# Mutations in a minibinder against a Ruminococcus acyltransferase

The target was a phospholipid/glycerol acyltransferase domain-containing protein from Ruminococcus, or possibly one domain of it. Its site combined helices rich in hydrophobic side chains with loops carrying aromatic and positively charged residues.

Target sequence: MKKENKLIYRGLRLIFKPLFHILFRPVIIGRENIPSDGAAVLAGNHKHAFDPIFVDVCTKRIVCTLAKKELHDGKFGFIFRGAGTIPVDLHSARNPDALDAAVRALKEGEIVNVSPEAKRNNTSELLLPFKFGAAVMSYRTGAPVIPYAISGKYKPFRGRVTIKIGSPVYPAGKDTDTINREIYNSVAELLMKIMPQDELKSKRFSSYDEWRTEYEKTS

Starting binder, a helical design of 69 residues: FEESFRELEDFIDREGYSPEAKRALMIGFSLMAAMMKAADEVEDGPTEEGRAEEEAAARYLAYYLALGQ

Computed backbone of the complex, before any changes:
């Protein structure tokens, strides 16, 4: 990340972090699983635009978040670019430039945050199918994937949000499908542990293999 | 969401923050809200509620930016 972007990132953290704590009173579980140095891929569920900010609150490390190209190039783009976002074209089936940028950041020892659901989950599914990006990044770089789950509502002063950060998934000796399966299962397990029981009962759970079967039908 | 701006103002006033701290927090929240509504528009398309909330954030941002003098 460029020196100028690090200054902008630090400035944004000085304001957003205390503001986030005032508004949402977050509960952070497993923060020690985010390494203090070295490369890592943070991967978790995605339900709200505030999710990347919550992830940033969990660590002192600079986190490079994959963001939609429209945000990166749009009217608030200077802020997203200043925060070190990596643009992704979600209208394309493949994003080689975004993957290459993420791999470069990981090879430089940085943390990359990705939402493998690739969209906000506003459905009755507990967790949407995971794209392979996080698994491919880990496979290509050797960086562990640190799974997380976010539950709760971002209602200023009225809601409470919880994040649980799980044990690392290591890529050594595994293919990308195995890595992606472990990430999915870890995020699902974490989410089940922190989601209130009445909400959890309202959700449908689909296994990794069920999603893989669905993918084969539509491919 | 405009209600949340007033709630934050009231919180800051009750806690006795300096005028400079209030200005910084209100600018920060206005930016955060505007960014998140822009992100919602990209993800889900424009809505009447989202547009109104973005406009409220823009008003608060402009107001507190101008208080610098």
């Amino acid at each position: 990340m460029k020196k100028e972007n690090k200054l902008i990132y630090r400035g944004l953290r000085l304001i957003f972090k205390p503001l986030f704590h005032i508004l949402f009173r977050p509960v952070i579980i497993g923060r020690e699983n985010i390494p203090s140095d070295g490369a890592a891929v943070l991967a978790g569920n995605h339900k709200h635009a505030f999710d990347p900010i919550f992830v940033d609150v969990c660590t002192k490390r600079i986190v490079c978040t994959l963001a939609k190209k429209e945000l990166h190039d749009g009217k608030f783009g200077f802020i997203f670019r200043g925060a070190g976002t990596i643009p992704v074209d979600l209208h394309s089936a493949r994003n080689p430039d975004a993957l290459d940028a993420a791999v470069r950041a990981l090879k430089e020892g940085e943390i990359v945050n990705v939402s493998p659901e690739a969209k906000r989950n506003n459905t009755s599914e507990l967790l949407l199918p995971f794209k392979f990006g996080a698994a491919v990044m880990s496979y290509r770089t050797g960086a562990p994937v640190i799974p997380y789950a976010i539950s709760g509502k971002y209602k200023p002063f009225r809601g409470r949000v919880t994040i649980k950060i799980g044990s690392p998934v290591y890529p050594a000796g595994k293919d990308t499908d195995t890595i992606n399966r472990e990430i999915y299962n870890s995020v699902a397990e974490l989410l089940m542990k922190i989601m209130p029981q009445d909400e959890l009962k309202s959700k449908r759970f689909s296994s990794y293999d069920e999603w893989r079967t669905e993918y084969e039908k539509t491919s | 969401f405009e209600e949340s701006f007033r709630e934050l103002e009231d919180f800051i006033d009750r806690e006795g923050y300096s005028p400079e701290a209030k200005r910084a927090l209100m600018i920060g929240f206005s930016l955060m809200a505007a960014m998140m509504k822009a992100a919602d528009e990209v993800e889900d398309g424009p809505t009447e509620e989202g547009r109104a909330e973005e406009e409220a954030a823009a008003r608060y941002l402009a107001y507190y930016l101008a208080l610098g003098q």

All structures and binding changes described here came from computation, not from laboratory measurement. Each candidate was made from the best design so far, called the reference, and compared with it.

## L8E

The L8E variant was predicted to lose affinity. Leu8, in the binder's first helix, had rested against target Leu19 and Phe157. The candidate could not be placed reliably on the target, but a plausible cause was the cost of burying a charge between nonpolar side chains. Leu8 stayed.

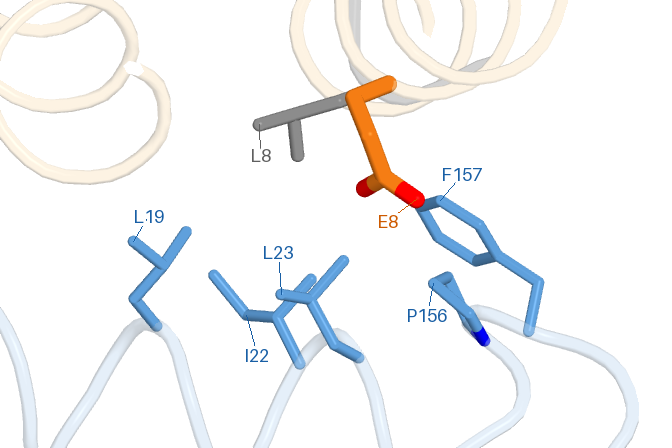
L8E overlaid on the earlier pose, with the old side chain gray, the new one orange and target residues, including Leu19 and Phe157, blue. Throughout, dashed lines are the polar contacts of just the one model drawn; some don't hold up in repeat predictions, and the text doesn't count them.

## S4A

With S4A, the binder likely ranked alongside the reference. Serine and alanine both lay against target Pro156 from the first helix, suggesting that the hydroxyl contributed little. The mutation was not kept.

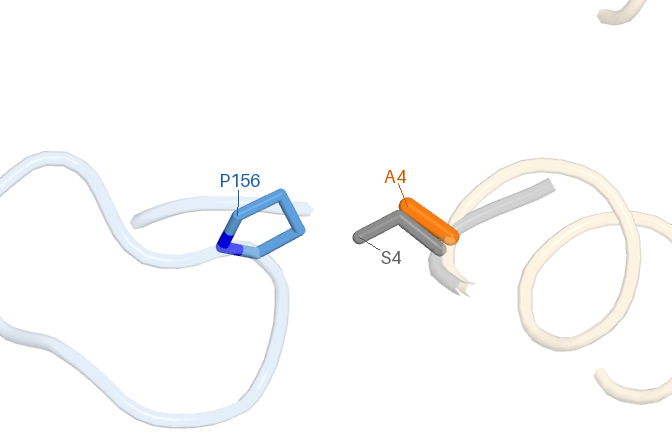
S4A beside target Pro156.

## E3Q

E3Q was flagged as making little difference to predicted affinity. Binder Glu3 had formed a salt bridge with target Arg158, which glutamine only grazed. Ion pairs near water often add little net stability, and binder Glu7 also paired with this arginine, so the bridge may have been dispensable. The reference was unchanged.

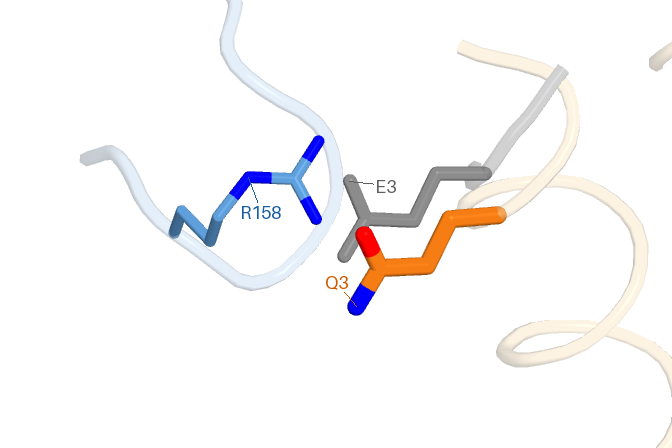
E3Q beside target Arg158.

## F29Y

The F29Y variant was expected to bind more avidly than the reference. Both rings, projecting from the second helix, met target Leu19 and Leu23, so the local contacts did not explain the gain. Nearby, binder Leu31 picked up contacts with target Leu12, Phe76 and Ile79, perhaps because the helix settled differently. This candidate became the reference.

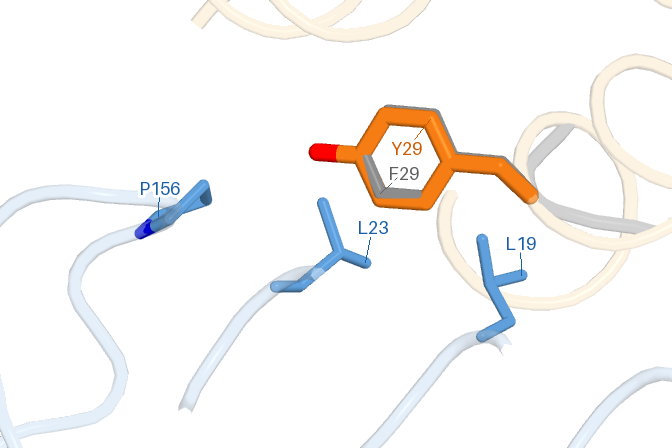
F29Y with target Leu19, Leu23 and Pro156.

## F11Y

The F11Y variant kept about the same predicted affinity. Tyrosine preserved the first helix's contacts with target Ile22 and Phe157, as suited so similar a ring. Elsewhere, binder Ala34 lost touch with target Phe76, and binder Val42 with target Lys68, at no evident cost. The candidate was set aside.

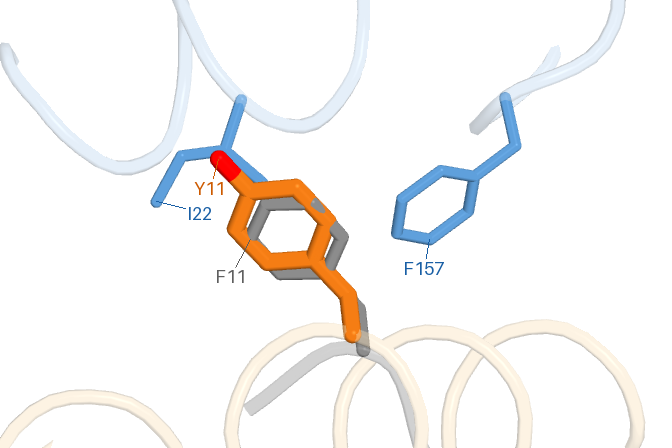
F11Y with target Ile22 and Phe157.

## L31N

With L31N, the binder ranked far below the reference in predicted binding. Leu31, in the second helix, had nestled against target Leu12, Phe76 and Ile79, and the candidate had no dependable binding arrangement. Asparagine is close to leucine in size, but its amide needs hydrogen-bond partners, which this oily patch probably could not supply. Leu31 stayed.

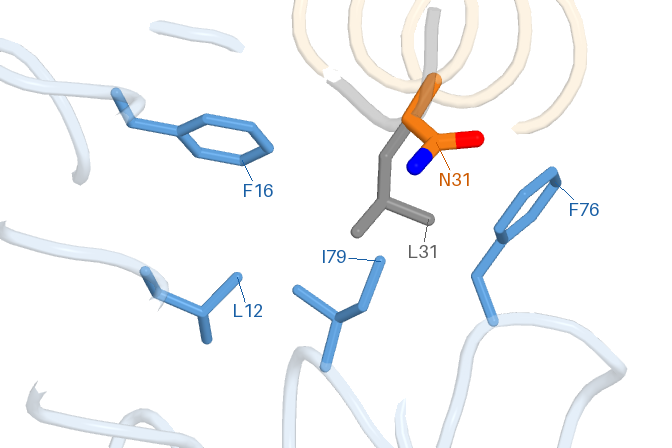
L31N among target Leu12, Phe16, Phe76 and Ile79.

## M36E

M36E was flagged for a predicted affinity gain. Met36, in the binder's second helix, had contacted target Ala49, Phe50 and Ile53. Glutamate retained Phe50, and both leaned on target His48 and hydrogen-bonded to it. Meanwhile, binder Leu31 traded target Leu12 and Phe76 for Phe16, and binder Met35 lost Phe76.

The contrast with L8E was useful: here the carboxylate had a polar partner, which may have repaid the cost of bringing a charge into the interface. This candidate became the reference.

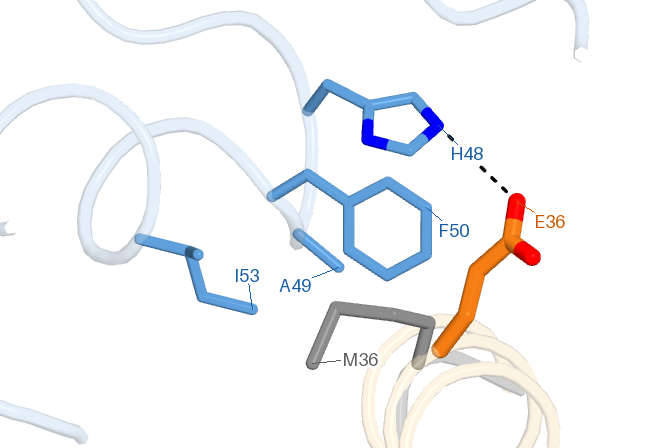
M36E with target His48, Ala49, Phe50 and Ile53.

## E3R, L25M and Y29K

The variant carrying E3R, L25M and Y29K was expected to bind far less avidly than the reference. Binder Glu3 had paired with target Arg158, while second-helix Leu25 and Tyr29 had covered target Leu19, with Tyr29 also reaching Leu23. No trustworthy pose emerged. Charge repulsion at position 3 and a lysine facing leucines were both plausible liabilities, but their effects could not be separated from that of L25M. None was kept.

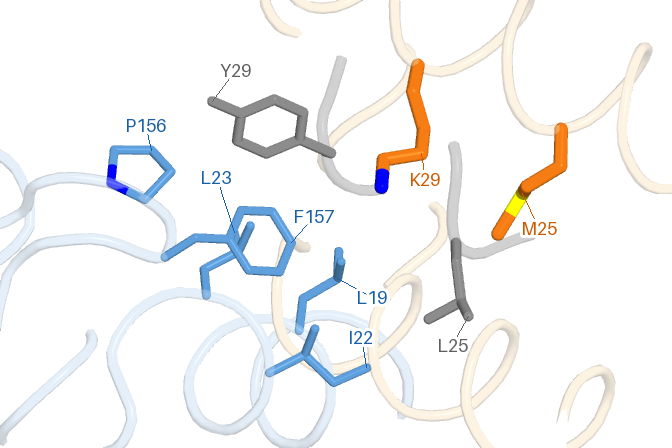
L25M and Y29K overlaid on the earlier pose, near target Leu19, Ile22 and Leu23.

## L8W, F11M and A38Y

The variant with L8W, F11M and A38Y suffered a large predicted loss of affinity. Binder Leu8 and Phe11 had shared target Phe157, also touching Leu19 and Ile22 respectively, while second-helix Ala38 had sat against target Phe76. The candidate's placement was uncertain. Two bulkier side chains may have crowded the interface while methionine removed a flat aromatic surface, though no single mutation could be blamed. The reference stood.

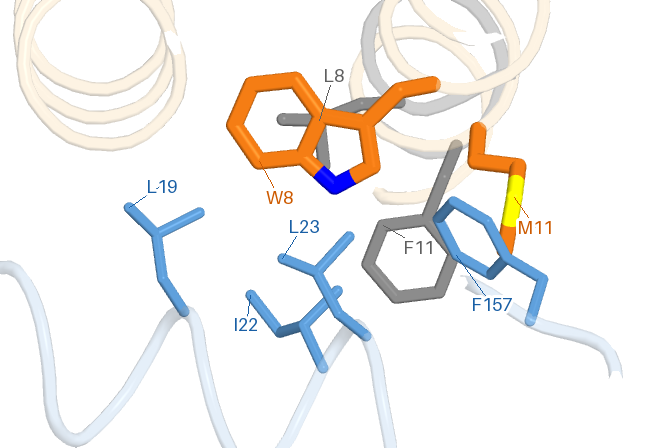
L8W and F11M overlaid on the earlier pose, near target Leu19, Ile22, Leu23 and Phe157.

## E7R, F11W and E36S

With E7R, F11W and E36S, the binder likely ranked far below the reference. Arginine at first-helix position 7 still touched target Phe157, but replaced the salt bridge to Arg158 with neighbouring positive charges. Binder Trp11 maintained contact with target Ile22 and Phe157. The short Ser36 reached target Phe50 but lost His48, and binder Met35 exchanged target Phe16 for Phe76. Repulsion and the missing hydrogen bond could both have contributed, and the candidate was dropped.

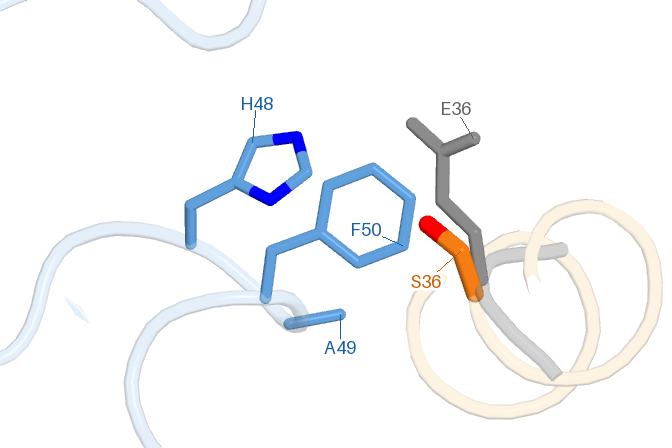
E36S with target His48, Ala49 and Phe50.

## E7A, E43K and E54K

E7A, E43K and E54K together were flagged for a large predicted affinity loss. These glutamates, one in each binder helix, had formed salt bridges with target Arg158, Lys68 and Lys75 respectively. Glu43 had also hydrogen-bonded to the backbone of target Arg120. The new contacts could not be read reliably, but removing acids and presenting lysines to a basic surface probably spoiled the charge match. All three glutamates stayed.

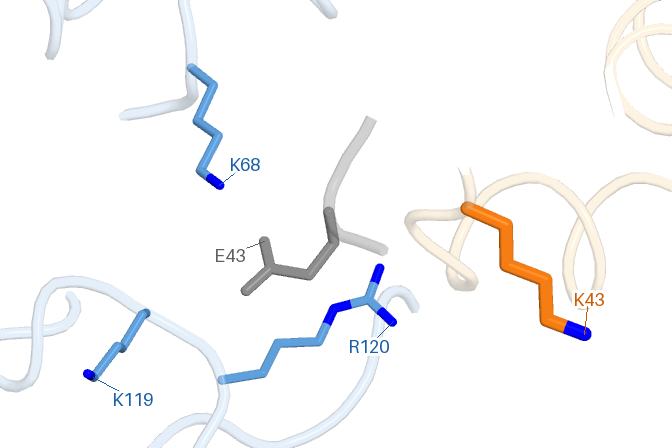
E43K overlaid on the earlier pose, near target Lys68, Lys119 and Arg120.

## Y17K, A24M and E36S

The variant combining Y17K, A24M and E36S was predicted to bind much less avidly than the reference. Binder Tyr17, in a loop, and Ala24, in the second helix, had only brushed target Ile22 and Ile15 respectively, whereas Glu36 had bonded to target His48. No convincing complex was obtained. E36S had now appeared in two poorly ranked candidates, consistent with a useful hydrogen bond, although neither isolated it. The reference was retained.

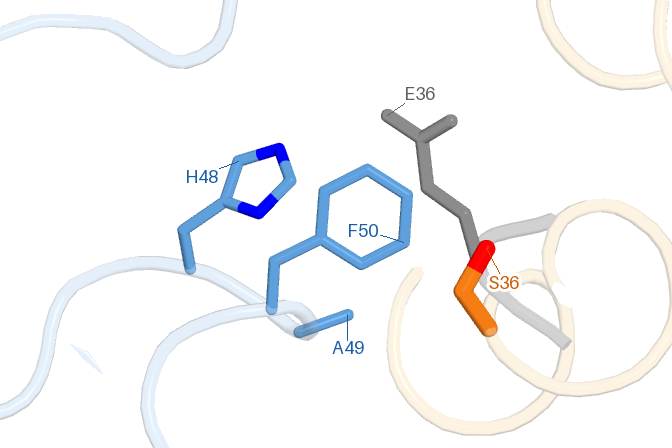
E36S overlaid on the earlier pose, near target His48, Ala49 and Phe50.

## F11Y, I12L and A34L

The variant with F11Y, I12L and A34L gained predicted affinity. Binder Tyr11 kept the contacts with target Ile22 and Phe157. Next to it, leucine lightly touched Ile22, where isoleucine had made no consistent contact. In the second helix, Leu34 offered target Phe76 a larger nonpolar side chain than alanine had, and Glu36 added a contact with target Ala49.

F11Y alone had been neutral in an earlier reference, hinting that the gain came from the other mutations or the combination. All three were carried forward.

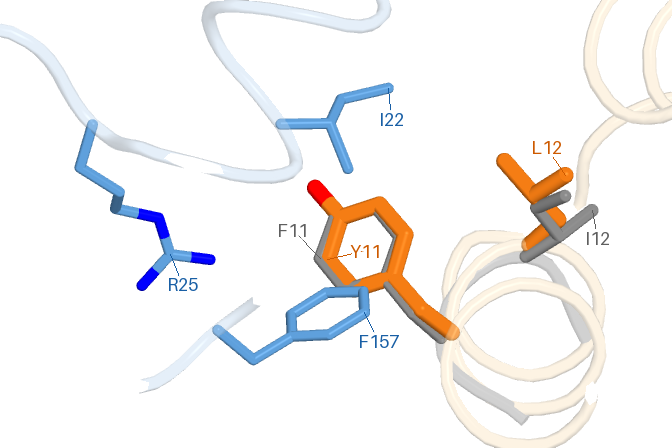
F11Y and I12L with target Ile22, Arg25 and Phe157.

## E3D, E7K and L34Y

With E3D, E7K and L34Y, the binder likely ranked below the reference. Aspartate lost the faint contact that binder Glu3 had made with target Arg158. Binder Lys7 remained against target Phe157 but put a positive charge beside Arg158 in place of the salt bridge, while Tyr34 still met target Phe76. The charge reversal echoed E7R and seemed a reasonable explanation, though neither was tested alone. The candidate was discarded.

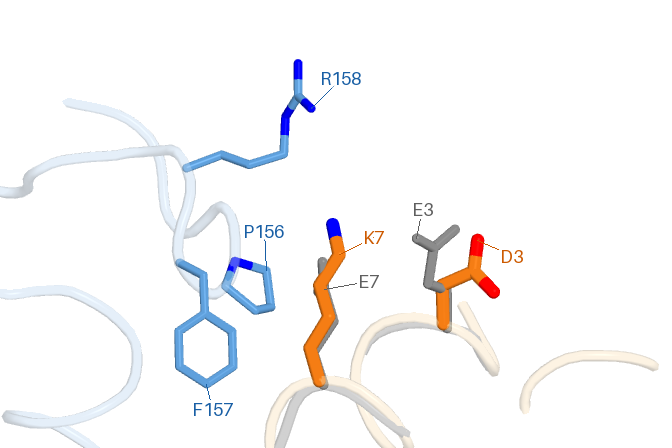
E7K and E3D with target Pro156, Phe157 and Arg158.

## Y17I

Y17I was flagged as leaving predicted affinity about the same. The binder's loop tyrosine had only skimmed target Ile22, and isoleucine made no lasting contact, so there was apparently little to lose. Tyr17 stayed.

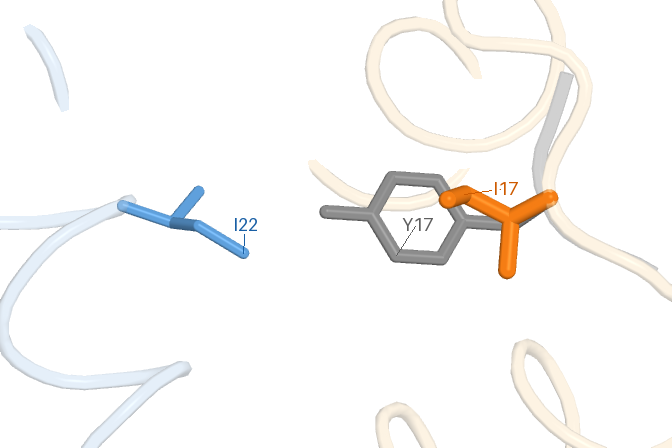
Y17I near target Ile22.

## The final design

The best design carried F11Y, I12L, F29Y, A34L and M36E. It ranked far above the start in predicted binding, and its interface was modelled with confidence.

Final sequence: FEESFRELEDYLDREGYSPEAKRALMIGYSLMALMEKAADEVEDGPTEEGRAEEEAAARYLAYYLALGQ

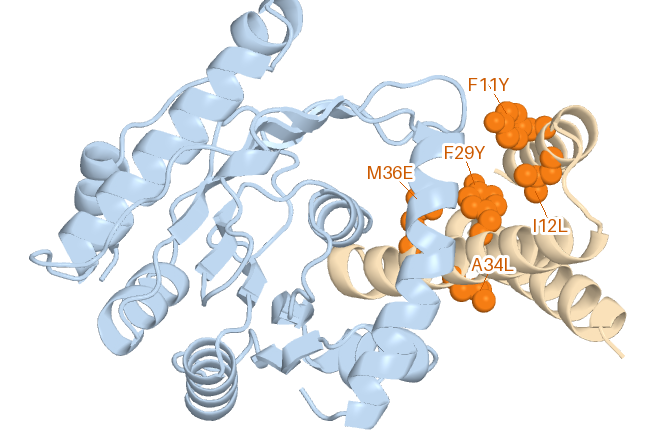
The final complex, with the target pale blue, the binder pale orange and side chains that differ from the start as orange spheres.

## What the predictions favored

The predictions favored a hydrophobic core. Binder Leu8, Leu25 and aromatic rings at 11 and 29 covered target Leu19, Ile22, Leu23 and Phe157, with tyrosine preferred to phenylalanine at 29. Binder Leu31, Met32, Leu34, Met35 and the small Ala38 covered the patch around target Phe16, Phe50, Phe76 and Ile79.

Around this core, acidic side chains suited the target. Binder Glu36 bonded to target His48, while binder Glu7, Asp40 and Glu43 paired with target Arg158, Arg120 and Lys68 respectively. Binder Glu41 and Glu54 shared target Lys75.

Binder positions 3, 4 and 17 tolerated the single mutations tried. The clearest things to avoid were charged or polar replacements for Leu8 and Leu31. The combined mutations also argued, less directly, against positive charges facing the target's basic residues, lysine at 29, serine at 36 and bulky rings at 8 and 38.